# Reading an antibody interface with a RidA family protein

The target is a RidA family protein from Alteromonas: MYNPWEAEIGYSQVVIAGNNVYLSGIASDKATLEEQVSEIYTLIQNTLKDNNLGMESIVKQVIYTTDIEAFKKLGKVRKEKFKEGQYPSSTLVEVQRLYSPNHLVEIEVIAFKE

The starting antibody Fv, with heavy (H:) and light (L:) chains each numbered sequentially: VH: EVQLVESGGGLVQPGRSLRLSCAASGFTFSHYDMNWVRQAPGKGLEWVSGISGDGSTTSYADSVQGRFTISRDNGKNSLYLQMNSLRAEDTALYFCAKNRYFSKGFYSHDVWGQGTMVTVSS VL: QSELTQPRSVSGSPGQSVTISCTGSSSDVGKGSSVHWYQQHPGKAPKLLISGNSYQALGVPDRFSGSKSGNTASLTISGLQAEDEADYYCQSFVTSQNIHVFGTGTDVTVL

Predicted structure:
């Protein structure tokens, strides 16, 4: 458990089921969409590293944003988090609202241990 | 067993410099943002400066902007505060504090050191 | 400038409830922001009590609870005990400036 609110709300930040590693969505309170995306991927990477995995282990990501056109312009930022040929399966959708009014993006991932 | 130990405090004259250190243990230091928080004698807590886990982003309170520099050495599990052009109002107990993991953007300080005292006086 | 307003002191008898307010603006306490609470006994480092407005830190007794409404956050100590006599601080993150802000602090006295 990473946070006390996991128990209070009733969820787990990380679940390991066989070779699959599921991360609950991660969000950021930074000021801008770009800062939020950068912080979220850093947290994903650190969380995977705590489980002896790297970014290359991500097989699926789902990206929820409140401004899909602004997010599409951040392609360079997203590419920098992965090596060419190691991009995960990806869904990008626009939603009306995320957990907090400050959140512009939330990303969940599924990783696979080989 | 998470532990933060500050050092480097002391008595200095106004206008001089001092460098504080914070030794971290019991957690993966590079994964967590770190902060300096100070408390003048008989006064409340004042956030001073913060630095991201990888050291790429720093922030400062207006009262210290341009005079203090936060840095970290993740290879040595150490946090630093370089304090230049010290003033009497910088007199305080300086705490090193670790941010909690913040998957929902909650930036709270879950582990604190005991503090190191800085006194600026002639 | 950027600091959160708390009452200077609050007192209560053992077993009573006391509430500490933390008032700011929409940019530091308001609907999108999260408020955290710390306890500090004399001569000791602060200890995290509540994070994310209402989530108790590990090992914190159930008598400590937090809430937020509008631009005011509140810490309630129910069933006040002698060891609760301490200073209490709220803290938030100001998104527009990427800075942390502490409240002015509240001295809780147990009568």

All structures and effects described here come from computation, and none from experiment.

## Mutant 1

Problem: What follows from changing H:Ser103 to His in CDR-H3 and L:Thr95 to Ser in CDR-L3?

Solution: Predicted affinity increases, and this becomes the template. Histidine keeps the backbone hydrogen bond to target Ala27, trades a bond to Gln13 for bonds to Asn3 and Thr47, and lies against Tyr2, Gln13 and Ile26. L:Ser95 still touches target Ala31 but loses the bond to Asp29. Either change could be responsible.

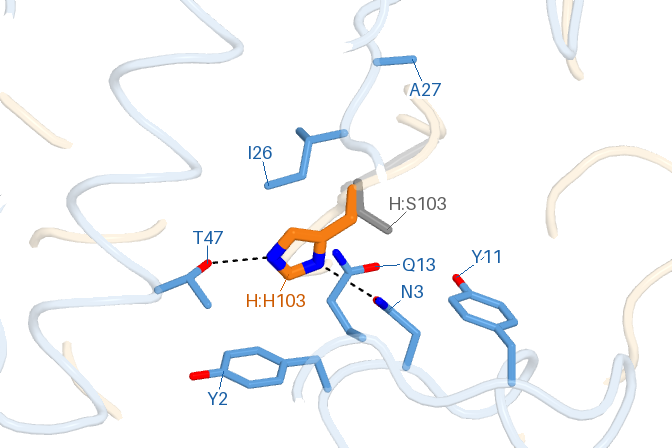
H:Ser103 to His, old side chain gray and new orange, with target residues including Asn3, Gln13 and Thr47 in blue. The close-ups each come from a single predicted structure, whose polar contacts are dashed; the text follows the consensus of the predictions, so the two can differ.

## Mutant 2

Problem: How about L:Gln56 to Tyr in CDR-L2 with L:Ser95 to Tyr?

Solution: A large predicted loss. In the template, the L:Gln56 backbone bonds to target Glu8 and L:Ser95 meets Ala31. The rings may be too bulky, but no reliable pose emerges to show it.

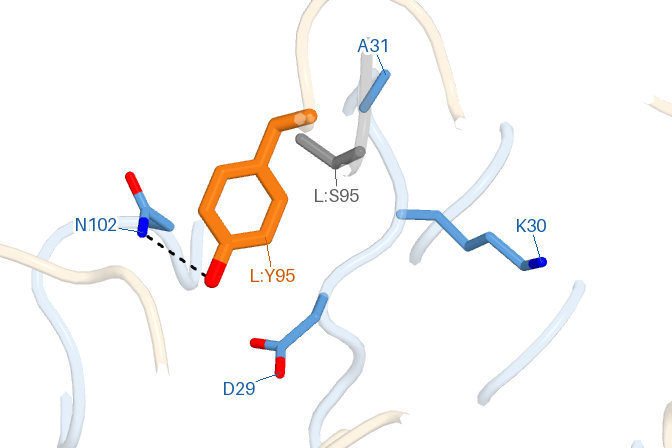
L:Ser95 to Tyr beside target Asp29, Lys30, Ala31 and Asn102.

## Mutant 3

Problem: What does L:Tyr55 to Ile do in CDR-L2?

Solution: Predicted affinity decreases sharply, and the antibody's placement becomes uncertain. Tyrosine rests on target Trp5, Glu8 and Ile9 and bonds to Tyr99. A shorter, branched side chain probably cannot cover this helical patch as a ring does.

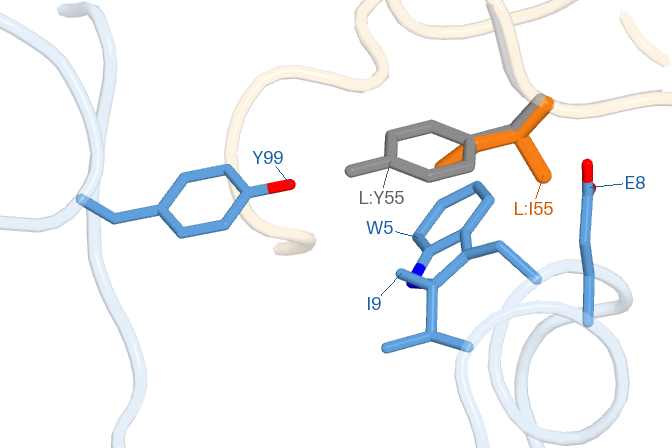
L:Tyr55 to Ile, laid onto the template's pose, with target Trp5, Glu8, Ile9 and Tyr99.

## Mutant 4

Problem: How does H:Tyr107 to Asn fare in CDR-H3?

Solution: It comes out far behind in the prediction, without a dependable pose. Tyrosine lies against target Asp29 and Glu39, bonding to the former's backbone and the latter's side chain. Asparagine is polar too, but presumably too short to span both.

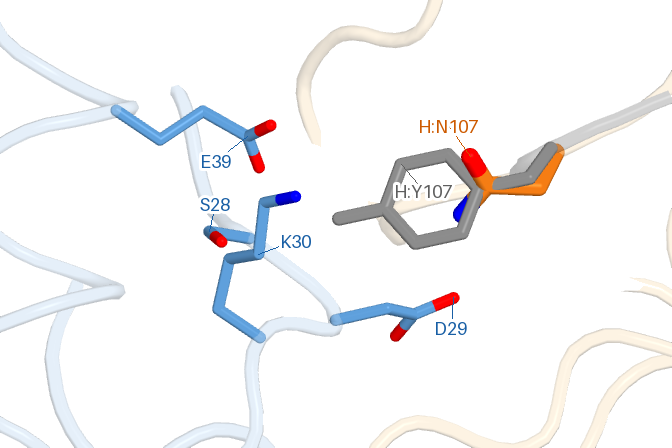
H:Tyr107 to Asn near target Asp29 and Glu39.

## Mutant 5

Problem: What if we pair H:Phe106 to Val in CDR-H3 with L:Asn98 to Asp in CDR-L3?

Solution: The model finds binding much less likely and settles on no pose. Valine may forfeit the ring's packing against target Trp5 and Tyr99. L:Asn98 only grazes target Lys30, though its change cannot be excluded as a cause.

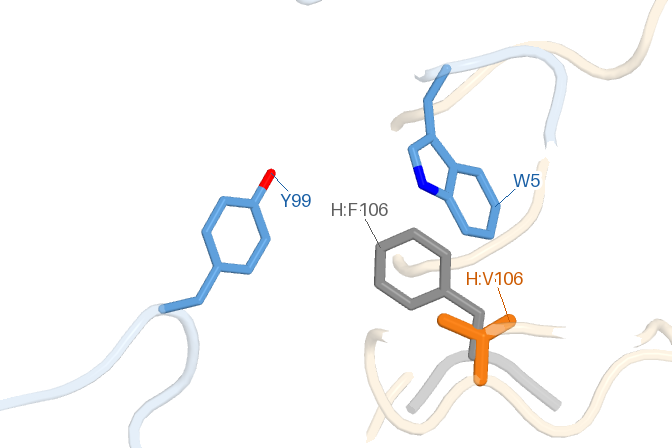
H:Phe106 to Val with target Trp5 and Tyr99.

## Mutant 6

Problem: Where does L:Lys31 to Phe, in CDR-L1, leave us?

Solution: With a large predicted loss. Lysine leans on Pro101 in a target loop, where a rigid ring may fit less easily than a flexible chain. There is no trustworthy pose to confirm this.

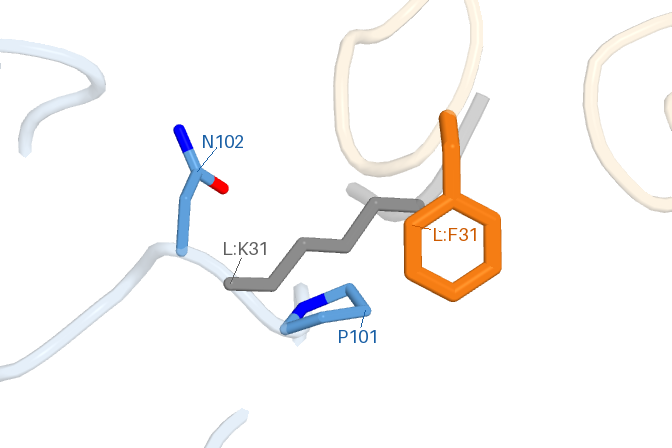
L:Lys31 to Phe beside target Pro101 and Asn102.

## Mutant 7

Problem: Within CDR-H3, what comes of H:Phe102 to Arg plus H:Lys104 to Leu?

Solution: The pair is predicted to be strongly deleterious, leaving the complex unresolved. Leucine cannot keep lysine's salt bridge to target Glu106 or its bond to the Gly25 backbone. Arginine brings charge where phenylalanine covers target Glu39 and Leu43. Both may contribute.

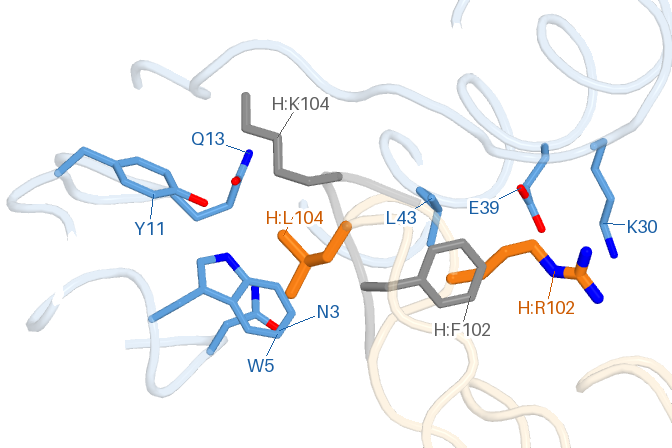
H:Phe102 to Arg and H:Lys104 to Leu, laid onto the template's pose, with target Tyr11, Glu39 and Leu43.

## Mutant 8

Problem: And H:His31 to Tyr in CDR-H1, together with H:Phe102 to Leu?

Solution: Predicted affinity falls steeply, with no convincing pose. Histidine touches target Asn46 and bonds to Asp50, a spacing tyrosine may overshoot. Leucine stays hydrophobic but may cover target Leu43 less well. The effects cannot be separated.

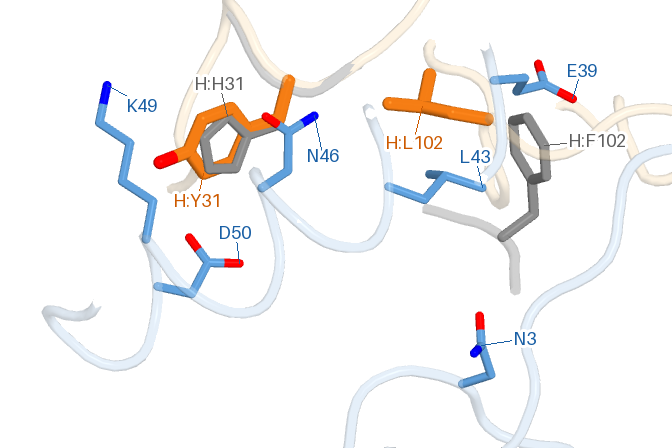
H:His31 to Tyr and H:Phe102 to Leu, laid onto the template's pose, with target Leu43, Asn46 and Asp50.

## Mutant 9

Problem: What do you expect from H:His31 to Asn with H:Arg100 to Leu in CDR-H3?

Solution: A predicted loss. Asparagine keeps the bond to target Asp50 and adds others to Asn46 and Lys49. Leucine retains target Trp5 but gives up Pro4, while L:Lys31 leaves Pro101. Extra hydrogen bonds do not guarantee a better prediction.

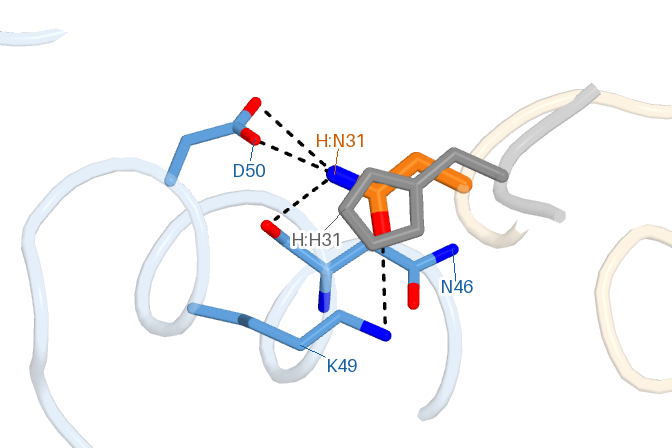
H:His31 to Asn with target Asn46, Lys49 and Asp50.

## Mutant 10

Problem: How do L:Tyr55 to Phe and L:Gln56 to Arg fare together?

Solution: They come out ahead in the prediction and enter the template. Phenylalanine still covers target Trp5, Glu8 and Ile9, so the lost bond to Tyr99 appears dispensable. Arginine loses the backbone bond to target Glu8 and only brushes it and Pro4. Charge attraction might help, but the contacts do not explain the gain.

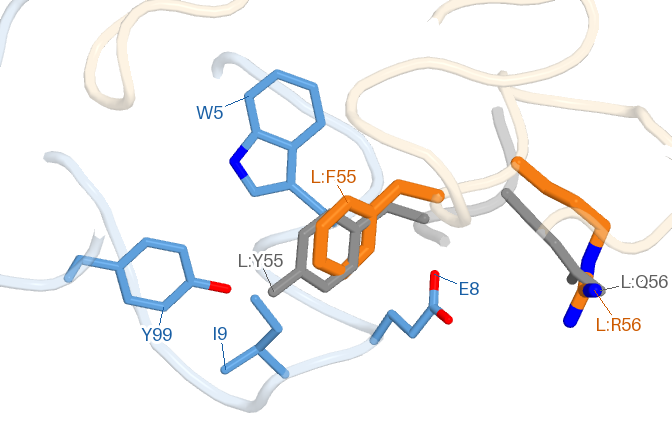
L:Tyr55 to Phe and L:Gln56 to Arg with target Trp5, Glu8, Ile9 and Tyr99.

## Mutant 11

Problem: What happens with H:Tyr101 to Phe in CDR-H3 and L:Phe55 to Tyr?

Solution: Predicted affinity decreases greatly. H:Phe101 keeps target Tyr2 and Leu43 but loses the bond to Thr47 and the contact with Gln13. L:Tyr55 packs as before without regaining its bond to target Tyr99. One hydroxyl is missing and another perhaps unpaired, and both could matter.

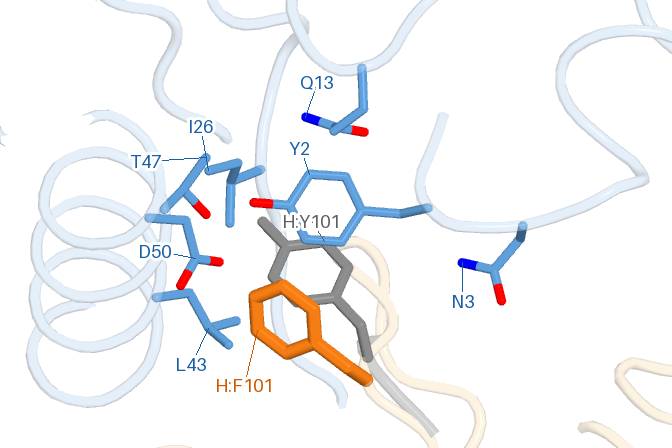
H:Tyr101 to Phe among target Tyr2, Gln13, Leu43 and Thr47.

## Mutant 12

Problem: How does CDR-H3 respond to H:Gly105 to Tyr with H:Tyr107 to Phe?

Solution: With a large predicted loss and no clear pose. Glycine skims the target loop from Ala27 to Asp29, probably leaving little room for a ring. Phenylalanine, meanwhile, lacks tyrosine's hydrogen-bonding hydroxyl.

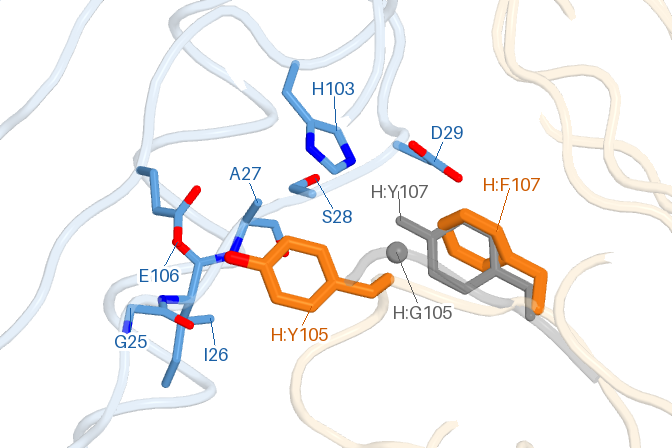
H:Gly105 to Tyr and H:Tyr107 to Phe, laid onto the template's pose, with target Ala27, Ser28 and Asp29.

## Mutant 13

Problem: What about H:Tyr107 to Arg alongside L:Phe55 to Met?

Solution: This mutant is far less likely to bind, by the model. Arginine forms a salt bridge with target Glu39 but abandons Asp29 and approaches the positive Lys30. Methionine reaches only target Trp5, and H:His103 loses its backbone bond to Ala27. The salt bridge apparently cannot compensate.

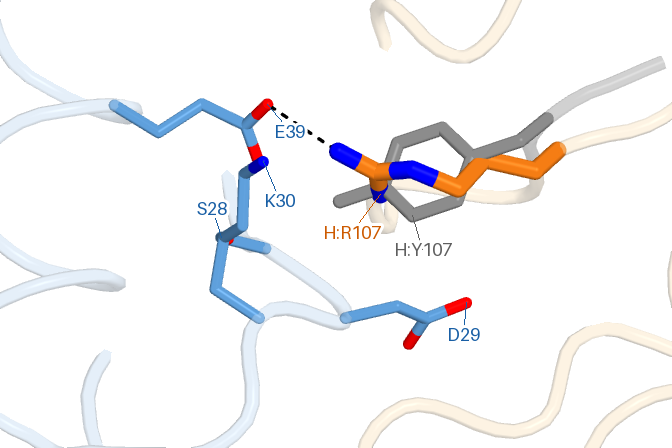
H:Tyr107 to Arg with target Asp29, Lys30 and Glu39.

## Mutant 14

Problem: Which way do H:Arg100 to Gln and H:Tyr101 to Ala move the prediction?

Solution: Predicted affinity decreases. Glutamine keeps target Trp5 but loses Asn3 and Pro4. Alanine retains target Tyr2 and the backbone bond to Asn3, giving up Gln13, Leu43 and Thr47. The contacts leave unexplained why this costs less than mutant 11.

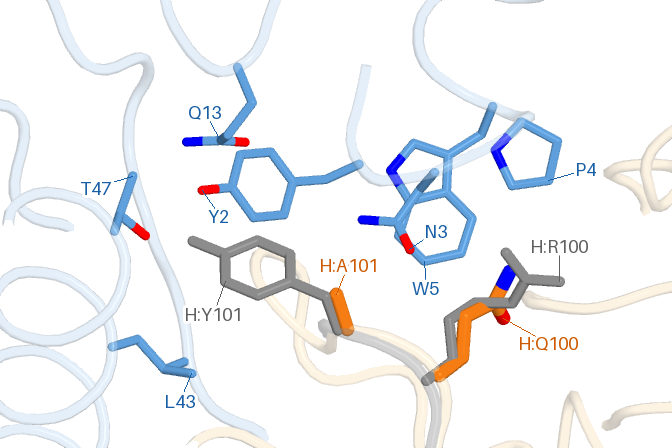
H:Arg100 to Gln and H:Tyr101 to Ala with target Tyr2, Pro4, Trp5 and Thr47.

## Mutant 15

Problem: What is the effect of H:Tyr107 to Pro with L:Phe55 to Lys?

Solution: It is predicted to be severely deleterious, and no credible pose remains. Proline cannot make tyrosine's bonds and may distort the loop, while lysine puts charge beside the hydrophobic target residues Trp5 and Ile9.

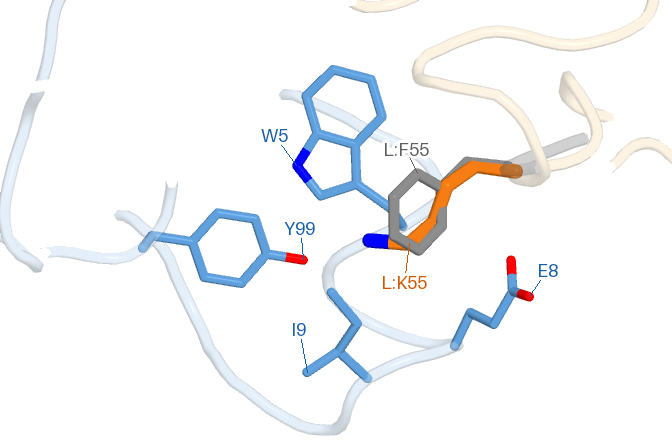
L:Phe55 to Lys, laid onto the template's pose, with target Trp5, Glu8 and Ile9.

## Mutant 16

Problem: What does H:His103 to Ser do by itself?

Solution: It gives a predicted gain and is kept. Serine sheds histidine's contacts with target Trp5, Tyr11, Gln13 and Ile26 but preserves the backbone bond to Ala27, and H:Tyr107 gains a bond to Ser28. The smaller residue may let the loop settle. Mutant 1 may therefore owe its gain to L:Ser95, although the backgrounds differ.

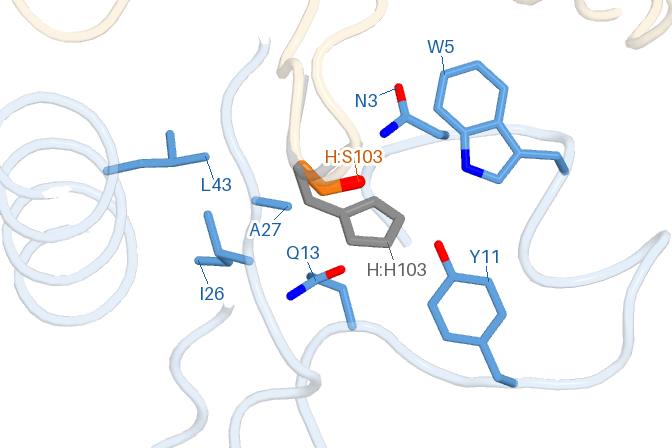
H:His103 to Ser among target Tyr11, Gln13, Ile26 and Ala27.

## What the target wants

Mutant 16 is the best design: VH: EVQLVESGGGLVQPGRSLRLSCAASGFTFSHYDMNWVRQAPGKGLEWVSGISGDGSTTSYADSVQGRFTISRDNGKNSLYLQMNSLRAEDTALYFCAKNRYFSKGFYSHDVWGQGTMVTVSS VL: QSELTQPRSVSGSPGQSVTISCTGSSSDVGKGSSVHWYQQHPGKAPKLLISGNSFRALGVPDRFSGSKSGNTASLTISGLQAEDEADYYCQSFVSSQNIHVFGTGTDVTVL

It carries L:Tyr55 to Phe, L:Gln56 to Arg and L:Thr95 to Ser, and comes out far ahead of the start in the prediction, with a confidently modelled interface.

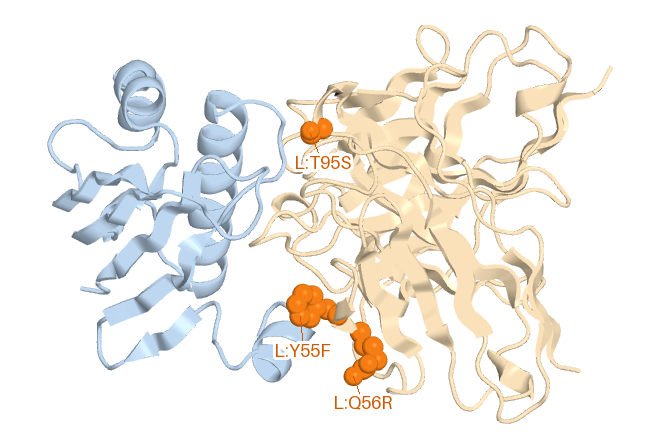
The final complex, target pale blue and binder pale orange, with side chains that differ from the start as orange spheres.

The predictions favor an aromatic CDR-H3. H:Tyr101 and H:Tyr107 combine packing with hydrogen bonds, the first to target Thr47 and the second to Ser28, Asp29 and Glu39. H:Phe102 covers target Leu43, H:Phe106 meets Trp5 and Tyr99, and H:Lys104 pairs with Glu106. Among these, only H:Tyr107 is tested alone. Small residues appear to suit H:103 and H:105, while H:His31 and H:Arg100 seem worth keeping.

On the light chain, the predictions favor a ring at L:55 against the target's Trp5 helix, best as phenylalanine beside L:Arg56, along with L:Lys31 and a small L:Ser95. They disfavor stripping the interface's aromatic rings, replacing H:Tyr107, and adding bulky rings beside the target's loops.